The target is a 2Fe-2S ferredoxin.

Target sequence: MPTISFVYADGSSKTVVTQSGLSILDIAREHNVDLEGACEGSLACATCHVVLPKNFYDKLPPPTEAEEDMLDLAFGLTTTSRLGCQVIVTDEFDGMVVTIPSTTRNIK

Starting binder: SRREERRRLIKLRGEIEDMIERIRRKFDRLLRRLRRNGGSRDEIRRAERKRELYLRVNYESLERAERRLRAQ

Structure prediction before any mutation:
């Protein structure tokens, strides 16, 4: 059962032991981690935006066009950003640190 | 607690509203560019379908968040 650590912008964190085959969003909901999922995984929003370590990011299939469309709209986009509803965690992701970026409504 | 959950729902509602506005701006700019620069008929229709779908889902999410706020 892989262990996942969620890290927030304020530096606080939560480490959970989870089941293989769940999305990052599913894991957050099951363990009461504060990660939004306004579209409930339908790929029409970017509220579940997370930042992954590059070594784990590189193991994932590339994002779909719909995920790319929504990521383009996210605040704080990085080169290793994904939507948490689209990232399925398996045993090979044991020890992954998932960064939850802060949300802002205004850039200035 | 109920107070904490209410604050989260208010914040979530605002984030959904902001996402709706960003979708509008992105796709309206894209469609204007495609129409001016000779984008294919298929490209234009695909962008129109994406715009419609993404807006619809976010308005449904907004309605759900508002219902939960009223239940608080």
């Amino acid at each position: 059962m892989p262990t996942i650590s969620f890290v927030y912008a304020d530096g606080s964190s939560k480490t959970v032991v989870t089941q293989s085959g769940l999305s990052i969003l599913d894991i957050a909901r099951e363990h009461n981690v504060d990660l939004e999922g306004a579209c409930e995984g339908s790929l029409a929003c970017a509220t579940c935006h997370v930042v992954l370590p590059k070594n784990f990011y590189d193991k994932l299939p590339p994002p779909t066009e719909a995920e790319e469309d929504m990521l383009d709209l996210a605040f704080g986009l990085t080169t290793t950003s994904r939507l948490g509803c689209q990232v399925i965690v398996t045993d090979e992701f044991d020890g992954m640190v998932v960064t939850i970026p802060s949300t802002t409504r205004n850039i200035k | 607690s109920r107070r904490e959950e209410r604050r989260r729902l208010i914040k979530l509602r605002g984030e959904i509203e902001d996402m709706i506005e960003r979708i509008r701006r992105k796709f309206d700019r894209l469609l204007r560019r495609l129409r001016r620069n000779g984008g294919s008929r298929d490209e234009i229709r695909r962008a129109e379908r994406k715009r419609e779908l993404y807006l619809r889902v976010n308005y449904e999410s907004l309605e759900r968040a508002e219902r939960r706020l009223r239940a608080q």

All structures and outcomes here are computed predictions, not measurements.

## Variant 1

Q: In helix 1, binder Glu15 only grazes target Glu36 and Arg105. Could you assess whether E15Q makes a better or a worse predicted binder?

A: A better one, and it becomes the parent sequence, on which further changes are made. Gln15 keeps only a faint contact with Glu36. A long acidic side chain may be poorly suited here, though the contacts explain little.

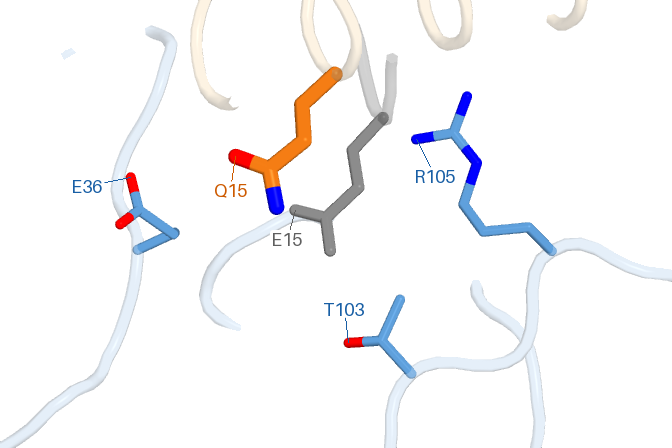
E15Q, with the old side chain gray, the new one orange, and target Glu36, Thr103 and Arg105 blue. These views use one predicted model apiece and draw its polar contacts as dashes; only those that persist from model to model count as bonds in the text.

## Variant 2

Q: In helix 2, binder Ser61 hydrogen-bonds to the backbone of target Ala38. Does S61E improve predicted binding?

A: No, it makes it far worse, and Ser61 stays. The variant cannot be placed reliably on the target. A plausible cause is the added negative charge near backbone carbonyls and target Glu40.

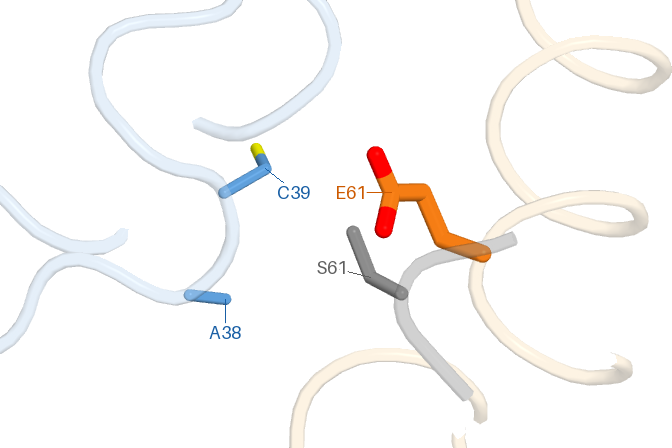
S61E beside target Ala38 and Cys39.

## Variant 3

Q: Binder Leu12, in helix 1, rests against target Ala38. Tell me if L12Q compromises predicted binding.

A: It doesn't; the prediction improves, and the change is kept. Gln12 still lies against Ala38 and adds a hydrogen bond to its backbone, which a leucine side chain cannot make and which probably helps. Elsewhere, binder Arg68 gains a salt bridge to target Glu40, while binder Ser61 loses its hydrogen bond and binder Tyr54 leaves target Ala44.

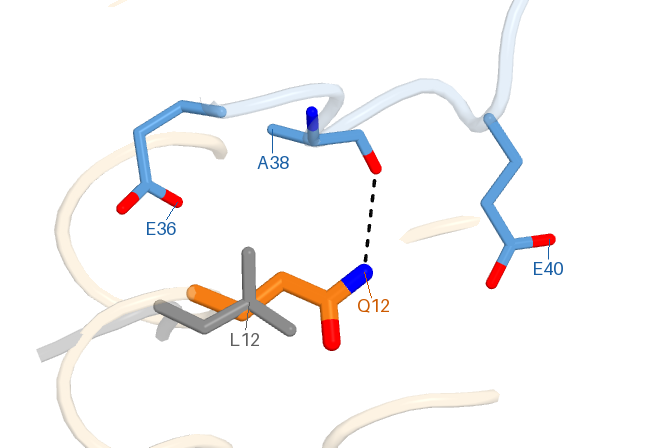
L12Q with target Glu36, Ala38 and Glu40.

## Variant 4

Q: Binder Arg46, in helix 2, forms a salt bridge with target Glu65. Would R46K hurt how the modelled binder sticks?

A: No real effect is predicted, and Arg46 stays. Lysine makes the same bridge, so either positive side chain seems to serve.

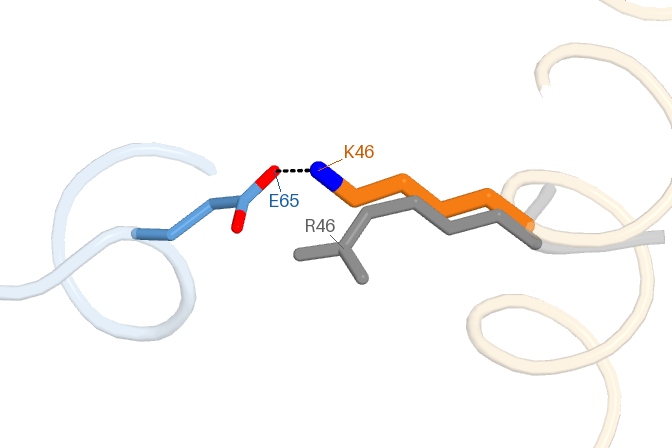
R46K opposite target Glu65.

## Variant 5

Q: In helix 1, binder Ile16 brushes target Ala38, and binder Arg22 hydrogen-bonds to the backbone of target Leu73. Do I16E and R22M make a better or a worse predicted binder?

A: A far worse one, and both are discarded. No dependable bound structure emerges. Glutamate may bury a charge, and methionine cannot donate arginine's hydrogen bond, so either could be responsible.

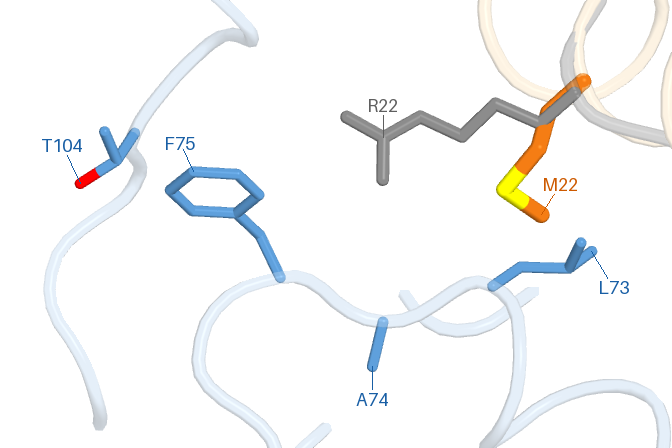
R22M laid onto the earlier pose, near target Leu73, Ala74 and Phe75.

## Variant 6

Q: Binder Met19 (helix 1) lies against target Cys45, and binder Arg64 (helix 2) forms a salt bridge with target Glu40. Do M19T and R64H improve predicted binding?

A: No, it becomes much worse, and the parent sequence stands. The variant's placement is too uncertain to read contacts from. Threonine has less reach and histidine is mostly uncharged, so lost packing or a lost bridge could be the cause.

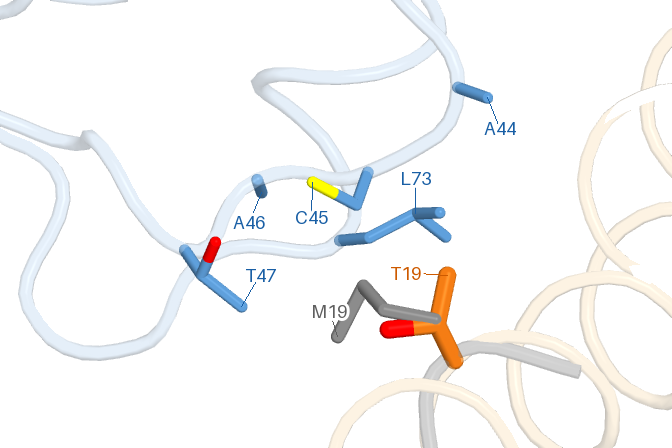
M19T with target Cys45, Ala46 and Leu73.

## Variant 7

Q: In helix 1, binder Lys11 forms a salt bridge with target Glu36, while binder Gln15 hydrogen-bonds to that glutamate and touches target Thr47. Binder Val57 (helix 2) rests on target Ala44. Tell me if K11R, Q15N and V57A compromise predicted binding.

A: They don't; they are predicted to strengthen it, and all three are kept. Arg11 and Asn15 preserve the earlier contacts, while Ala57 scarcely reaches Ala44. These contacts don't explain the gain, and no single change can be credited.

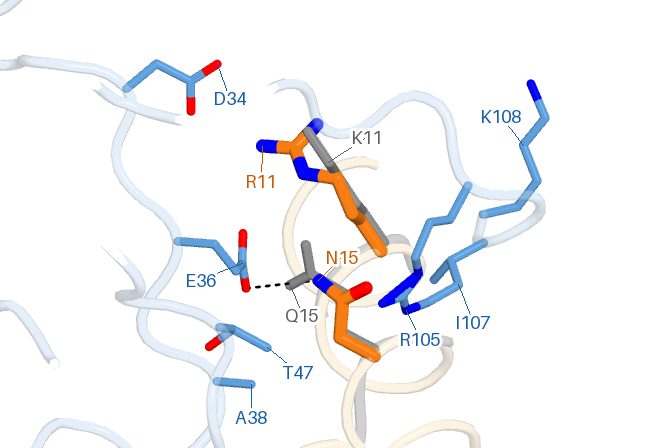
Q15N and K11R near target Asp34, Glu36 and Thr47.

## Variant 8

Q: In helix 1, binder Gly14 has no lasting target contact, and binder Phe27 grazes target Asp69. Would G14A and F27Y hurt modelled binding?

A: No, they should actually help, and both join the parent sequence. Neither position gains a contact, but binder Lys26 adds a hydrogen bond to the Asp69 backbone. Alanine favors a helix more than glycine does and may steady this one, although its effect isn't isolated.

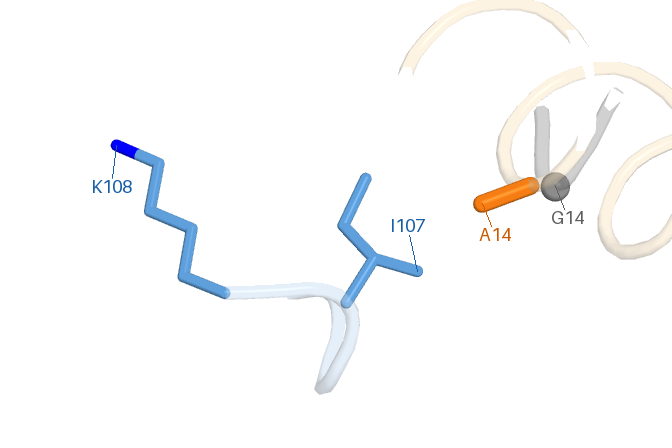
G14A with target Ile107 and Lys108.

## Variant 9

Q: Binder Ala65, in helix 2, makes no consistent contact with the target. Could you assess whether A65V gives a better or a worse predicted binder?

A: Neither; it stays comparable, and Ala65 remains. Valine doesn't engage the target either, so its extra bulk presumably goes unused.

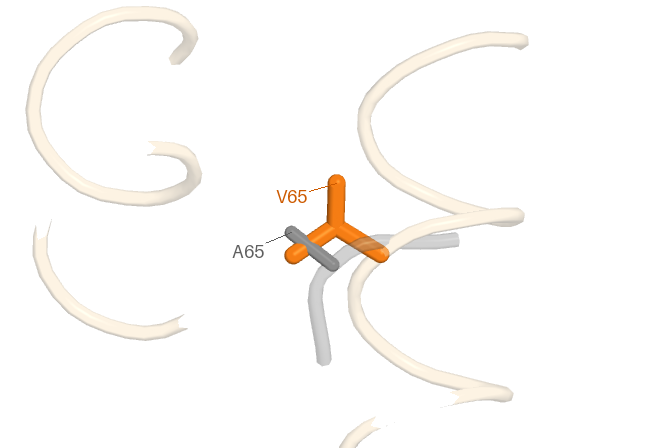
A65V, with no target residue close enough to draw.

## Variant 10

Q: In helix 1, binder Gln12 hydrogen-bonds to the backbone of target Ala38, and binder Asn15 lies against target Glu36 and Thr47. Binder Leu53 (helix 2) has no regular target partner. Do Q12L, N15E and L53F make a better predicted binder?

A: No, a worse one, and none is kept. Leu12 touches Glu36 and Ala38 without the hydrogen bond, Glu15 bridges to target Arg105 but puts its charge near Glu36, and Phe53 stays unengaged. Binder Arg11 and Arg68 lose their bridges to target Glu36 and Glu40, and binder Arg22 loses packing against target Leu73. Positions 12 and 15 are the likelier causes, since both return to residues whose replacement helped.

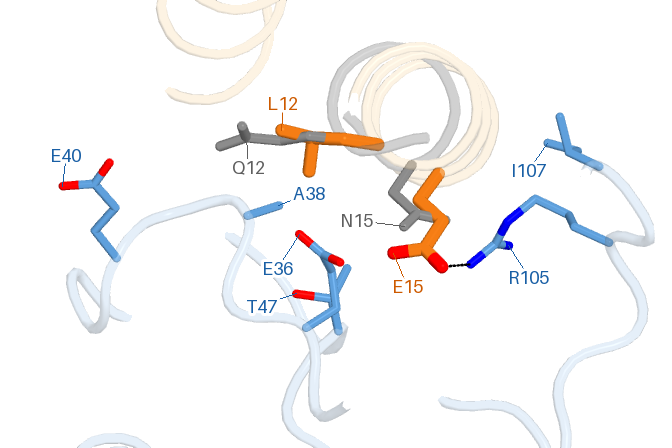
N15E and Q12L with target Glu36, Ala38 and Arg105.

## Variant 11

Q: Binder Ser61 now only skims target Ala38 and Cys39. Tell me if S61F compromises predicted binding.

A: No, it is predicted to stay intact, and Ser61 is retained. Phe61 settles against target Cys39, Glu40 and Ser42, and binder Arg11 adds packing against target Glu36, without net benefit. Since a large ring fits, glutamate's problem here was probably charge rather than size.

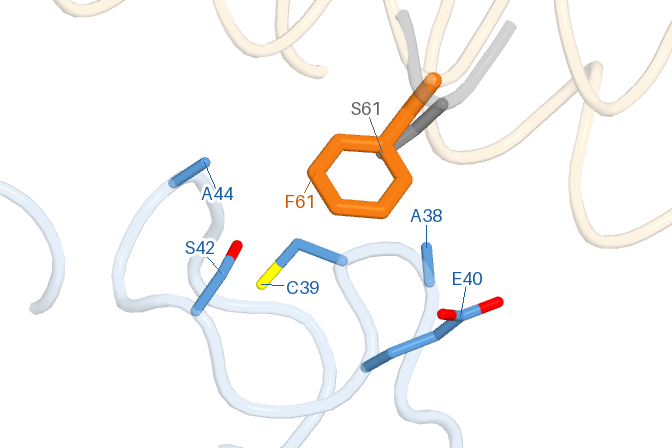
S61F beside target Cys39, Glu40 and Ser42.

## Variant 12

Q: In helix 2, binder Arg46 and Arg68 form salt bridges with target Glu65 and Glu40, respectively. Would R46K and R68M hurt how the modelled binder sticks?

A: No real effect is expected, and the parent sequence stands. Lys46 keeps its bridge, while Met68 loses touch with the target. The Arg68 bridge seems dispensable, perhaps because binder Arg64 also pairs with Glu40.

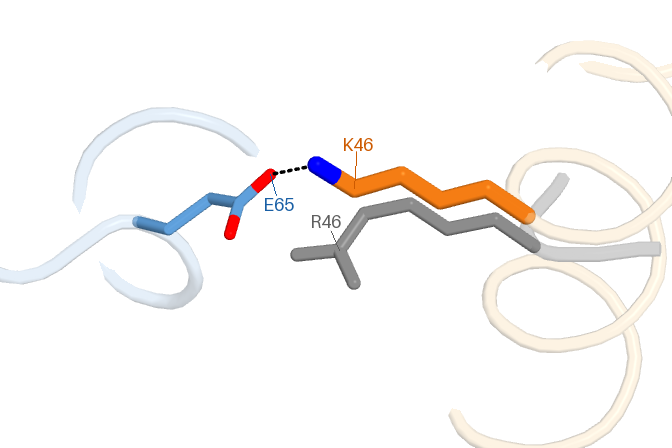
R46K with target Glu65.

## Variant 13

Q: Binder Ala14, in helix 1, has no stable target contact. Does A14Y give a better or a worse predicted binder?

A: Neither; it is comparable, and Ala14 stays. Tyr14 reaches target Arg105 and Ile107, but packing against this possibly mobile end of the chain appears to add little.

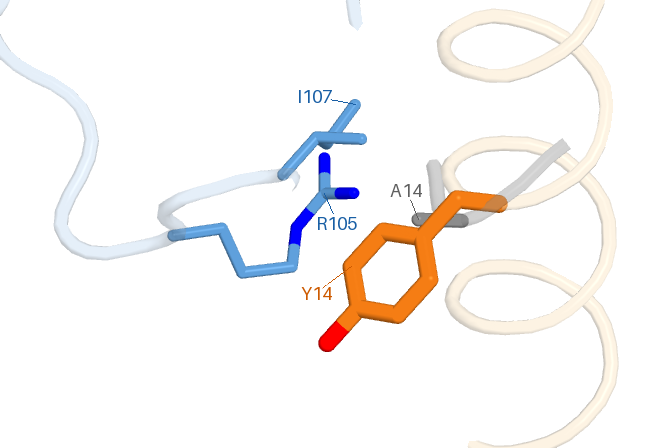
A14Y near target Arg105 and Ile107.

## Variant 14

Q: In helix 1, binder Ile23 rests on target Leu73, and binder Tyr27 brushes target Asp69. Binder Arg68 (helix 2) pairs with target Glu40. Do I23W, Y27D and R68F improve predicted binding?

A: No, it falls sharply, and all are dropped. No reliable complex emerges. Tryptophan may crowd Leu73, and aspartate may repel Asp69. Losing the Arg68 bridge was tolerated before, though phenylalanine there is untested alone.

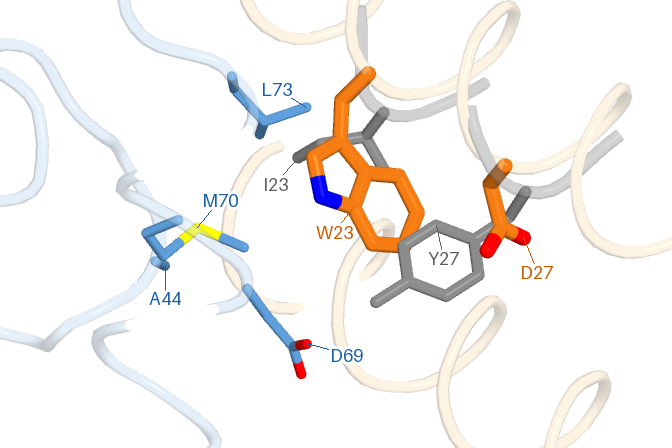
I23W and Y27D laid onto the earlier pose, with target Asp69, Met70 and Leu73.

## Variant 15

Q: Binder Asn15 lies against target Glu36 and Thr47. Tell me if N15D compromises predicted binding.

A: No, the prediction holds level, and Asn15 stays. Asp15 loses that packing and sits near the like charge of Glu36. Charge alone therefore seems not to explain glutamate's poorer showing here; length may matter too.

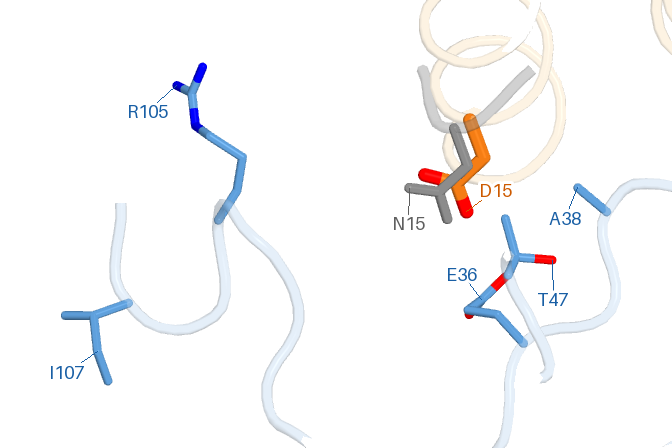
N15D with target Glu36, Thr47 and Arg105.

## Variant 16

Q: In helix 1, binder Asp18 forms a salt bridge with target Arg105, and binder Met19 nestles against target Cys45, Ala46 and Leu73. Would D18Q and M19T hurt modelled binding?

A: No, they likely have no real effect, and neither is adopted. Gln18 merely grazes target Asn106, and Thr19 keeps only Cys45. This tolerance points toward R64H as the trouble in variant 6, although the parent sequence has since changed.

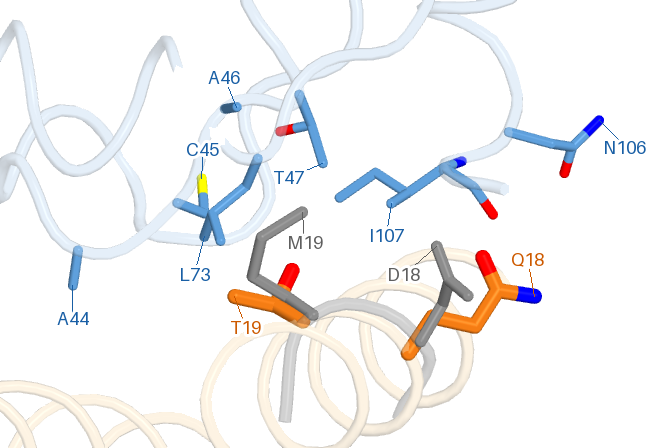
M19T and D18Q near target Cys45, Leu73 and Asn106.

## Variant 17

Q: Binder Asn15 touches target Glu36 and Thr47, and binder Met19 touches target Cys45, Ala46 and Leu73. Could you assess whether N15Q and M19F make a better or a worse predicted binder?

A: Neither, so the parent sequence stands. Gln15 adds a hydrogen bond to Glu36 and reaches target Ala38, and Phe19 adds Thr47, but binder Ile23 loses Leu73. The gains and the loss may cancel.

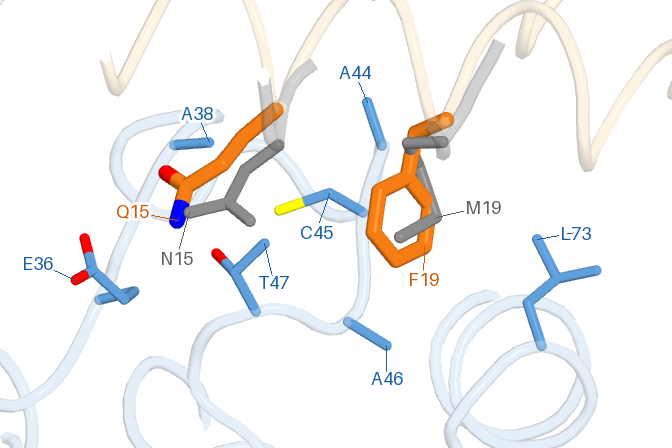
M19F and N15Q with target Glu36, Cys45, Thr47 and Leu73.

## Variant 18

Q: Binder Ile16 skims target Ala38, while binder Arg22 lies against target Leu73 and Phe75 and hydrogen-bonds to the Leu73 backbone. Binder Asn58 (helix 2) hydrogen-bonds to the backbone of target Ala44. Do I16L, R22M and N58R make a better predicted binder?

A: No, a far worse one, and none is kept. Leu16 rests on Ala38, and Met22 retains only packing against Leu73. Arg58 bonds to the backbones of target Leu43 and Ala44 and reaches target Met70. Binder Ile23 and Tyr54 gain contact with target Met70 and Ala66, respectively, while binder Asn15 leaves target Glu36. R22M also appears in variant 5, which suggests that Arg22 matters, but the bulky Arg58 could also disturb the fit.

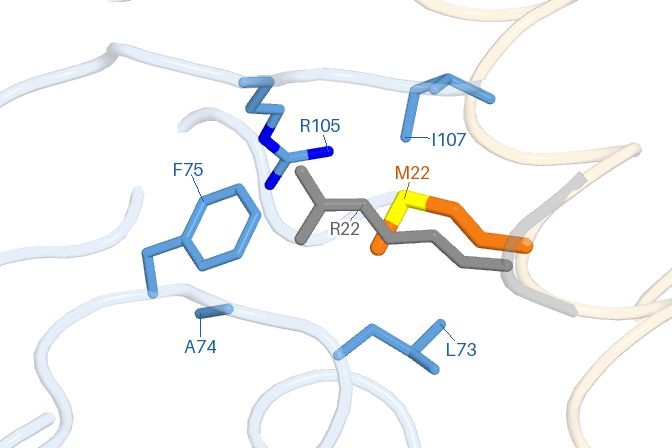
R22M beside target Leu73, Phe75 and Arg105.

## Variant 19

Q: Binder Arg11 (helix 1) bridges to target Asp34 and Glu36. Binder Tyr54 (helix 2) lies against target Asp69 and Met70 and hydrogen-bonds to Asp69. Tell me if R11K and Y54F compromise predicted binding.

A: Yes, it is predicted to weaken, and both are rejected. Lys11 holds only Asp34, and Phe54 keeps the packing but lacks the hydroxyl for the hydrogen bond. Binder Arg22 and Ile23 also lose packing against target Leu73. Either change could account for the decline.

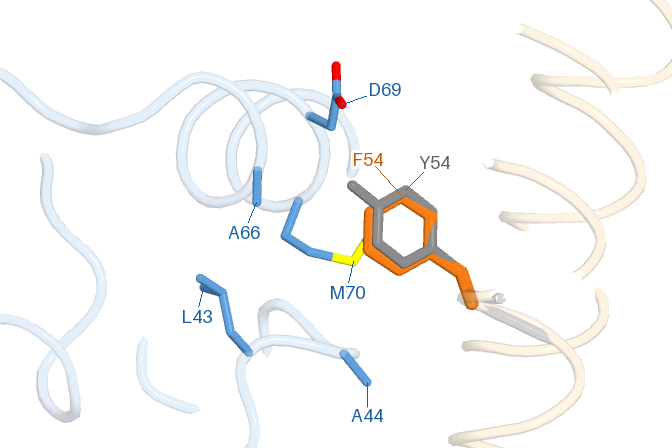
Y54F with target Asp69 and Met70.

## The final design

The best design is variant 8, predicted to bind far better than the start. It carries K11R, L12Q, G14A, E15N, F27Y and V57A.

Final binder: SRREERRRLIRQRANIEDMIERIRRKYDRLLRRLRRNGGSRDEIRRAERKRELYLRANYESLERAERRLRAQ

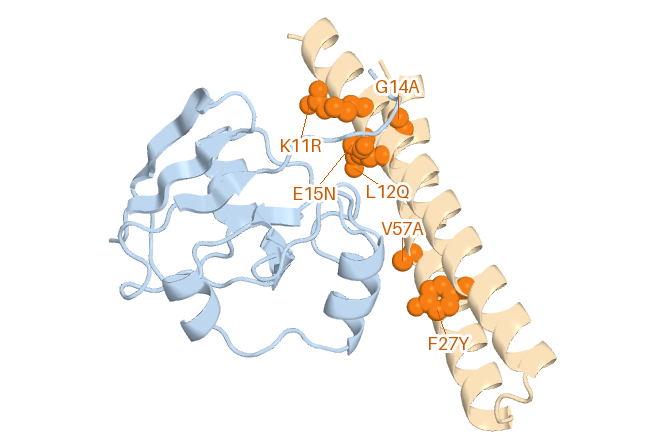
The final complex, with the target pale blue, the binder pale orange, and side chains that differ from the start as orange spheres.

## What this target wants

The predictions favor positive side chains facing the target's acidic surface. Binder Arg11 meets target Asp34 and Glu36, and binder Arg64 meets target Glu40. Along the target's helix, Glu65, Asp69 and Asp72 are matched by binder Arg46, Lys50 and Lys26, with lysine serving equally at 46.

They also favor hydrogen-bond donors. Binder Gln12, Arg22 and Asn58 reach the backbones of target Ala38, Leu73 and Ala44, and binder Tyr54 bonds to target Asp69. Of these, only Gln12 is supported by a change made alone. Binder position 15 does well with a neutral amide and tolerates aspartate. Binder Met19 and Ile23 supply nonpolar packing around target Leu73, with some latitude at 19.

The predictions argue against glutamate at binder positions 15 and 61 and leucine at 12. Less certainly, since these changes came in groups, they discourage acids at 16 and 27, much larger residues at 23 and 58, and replacing Arg11, Arg22, Tyr54 or Arg64. Extra aromatic contact at 14 or 61 brings no predicted gain.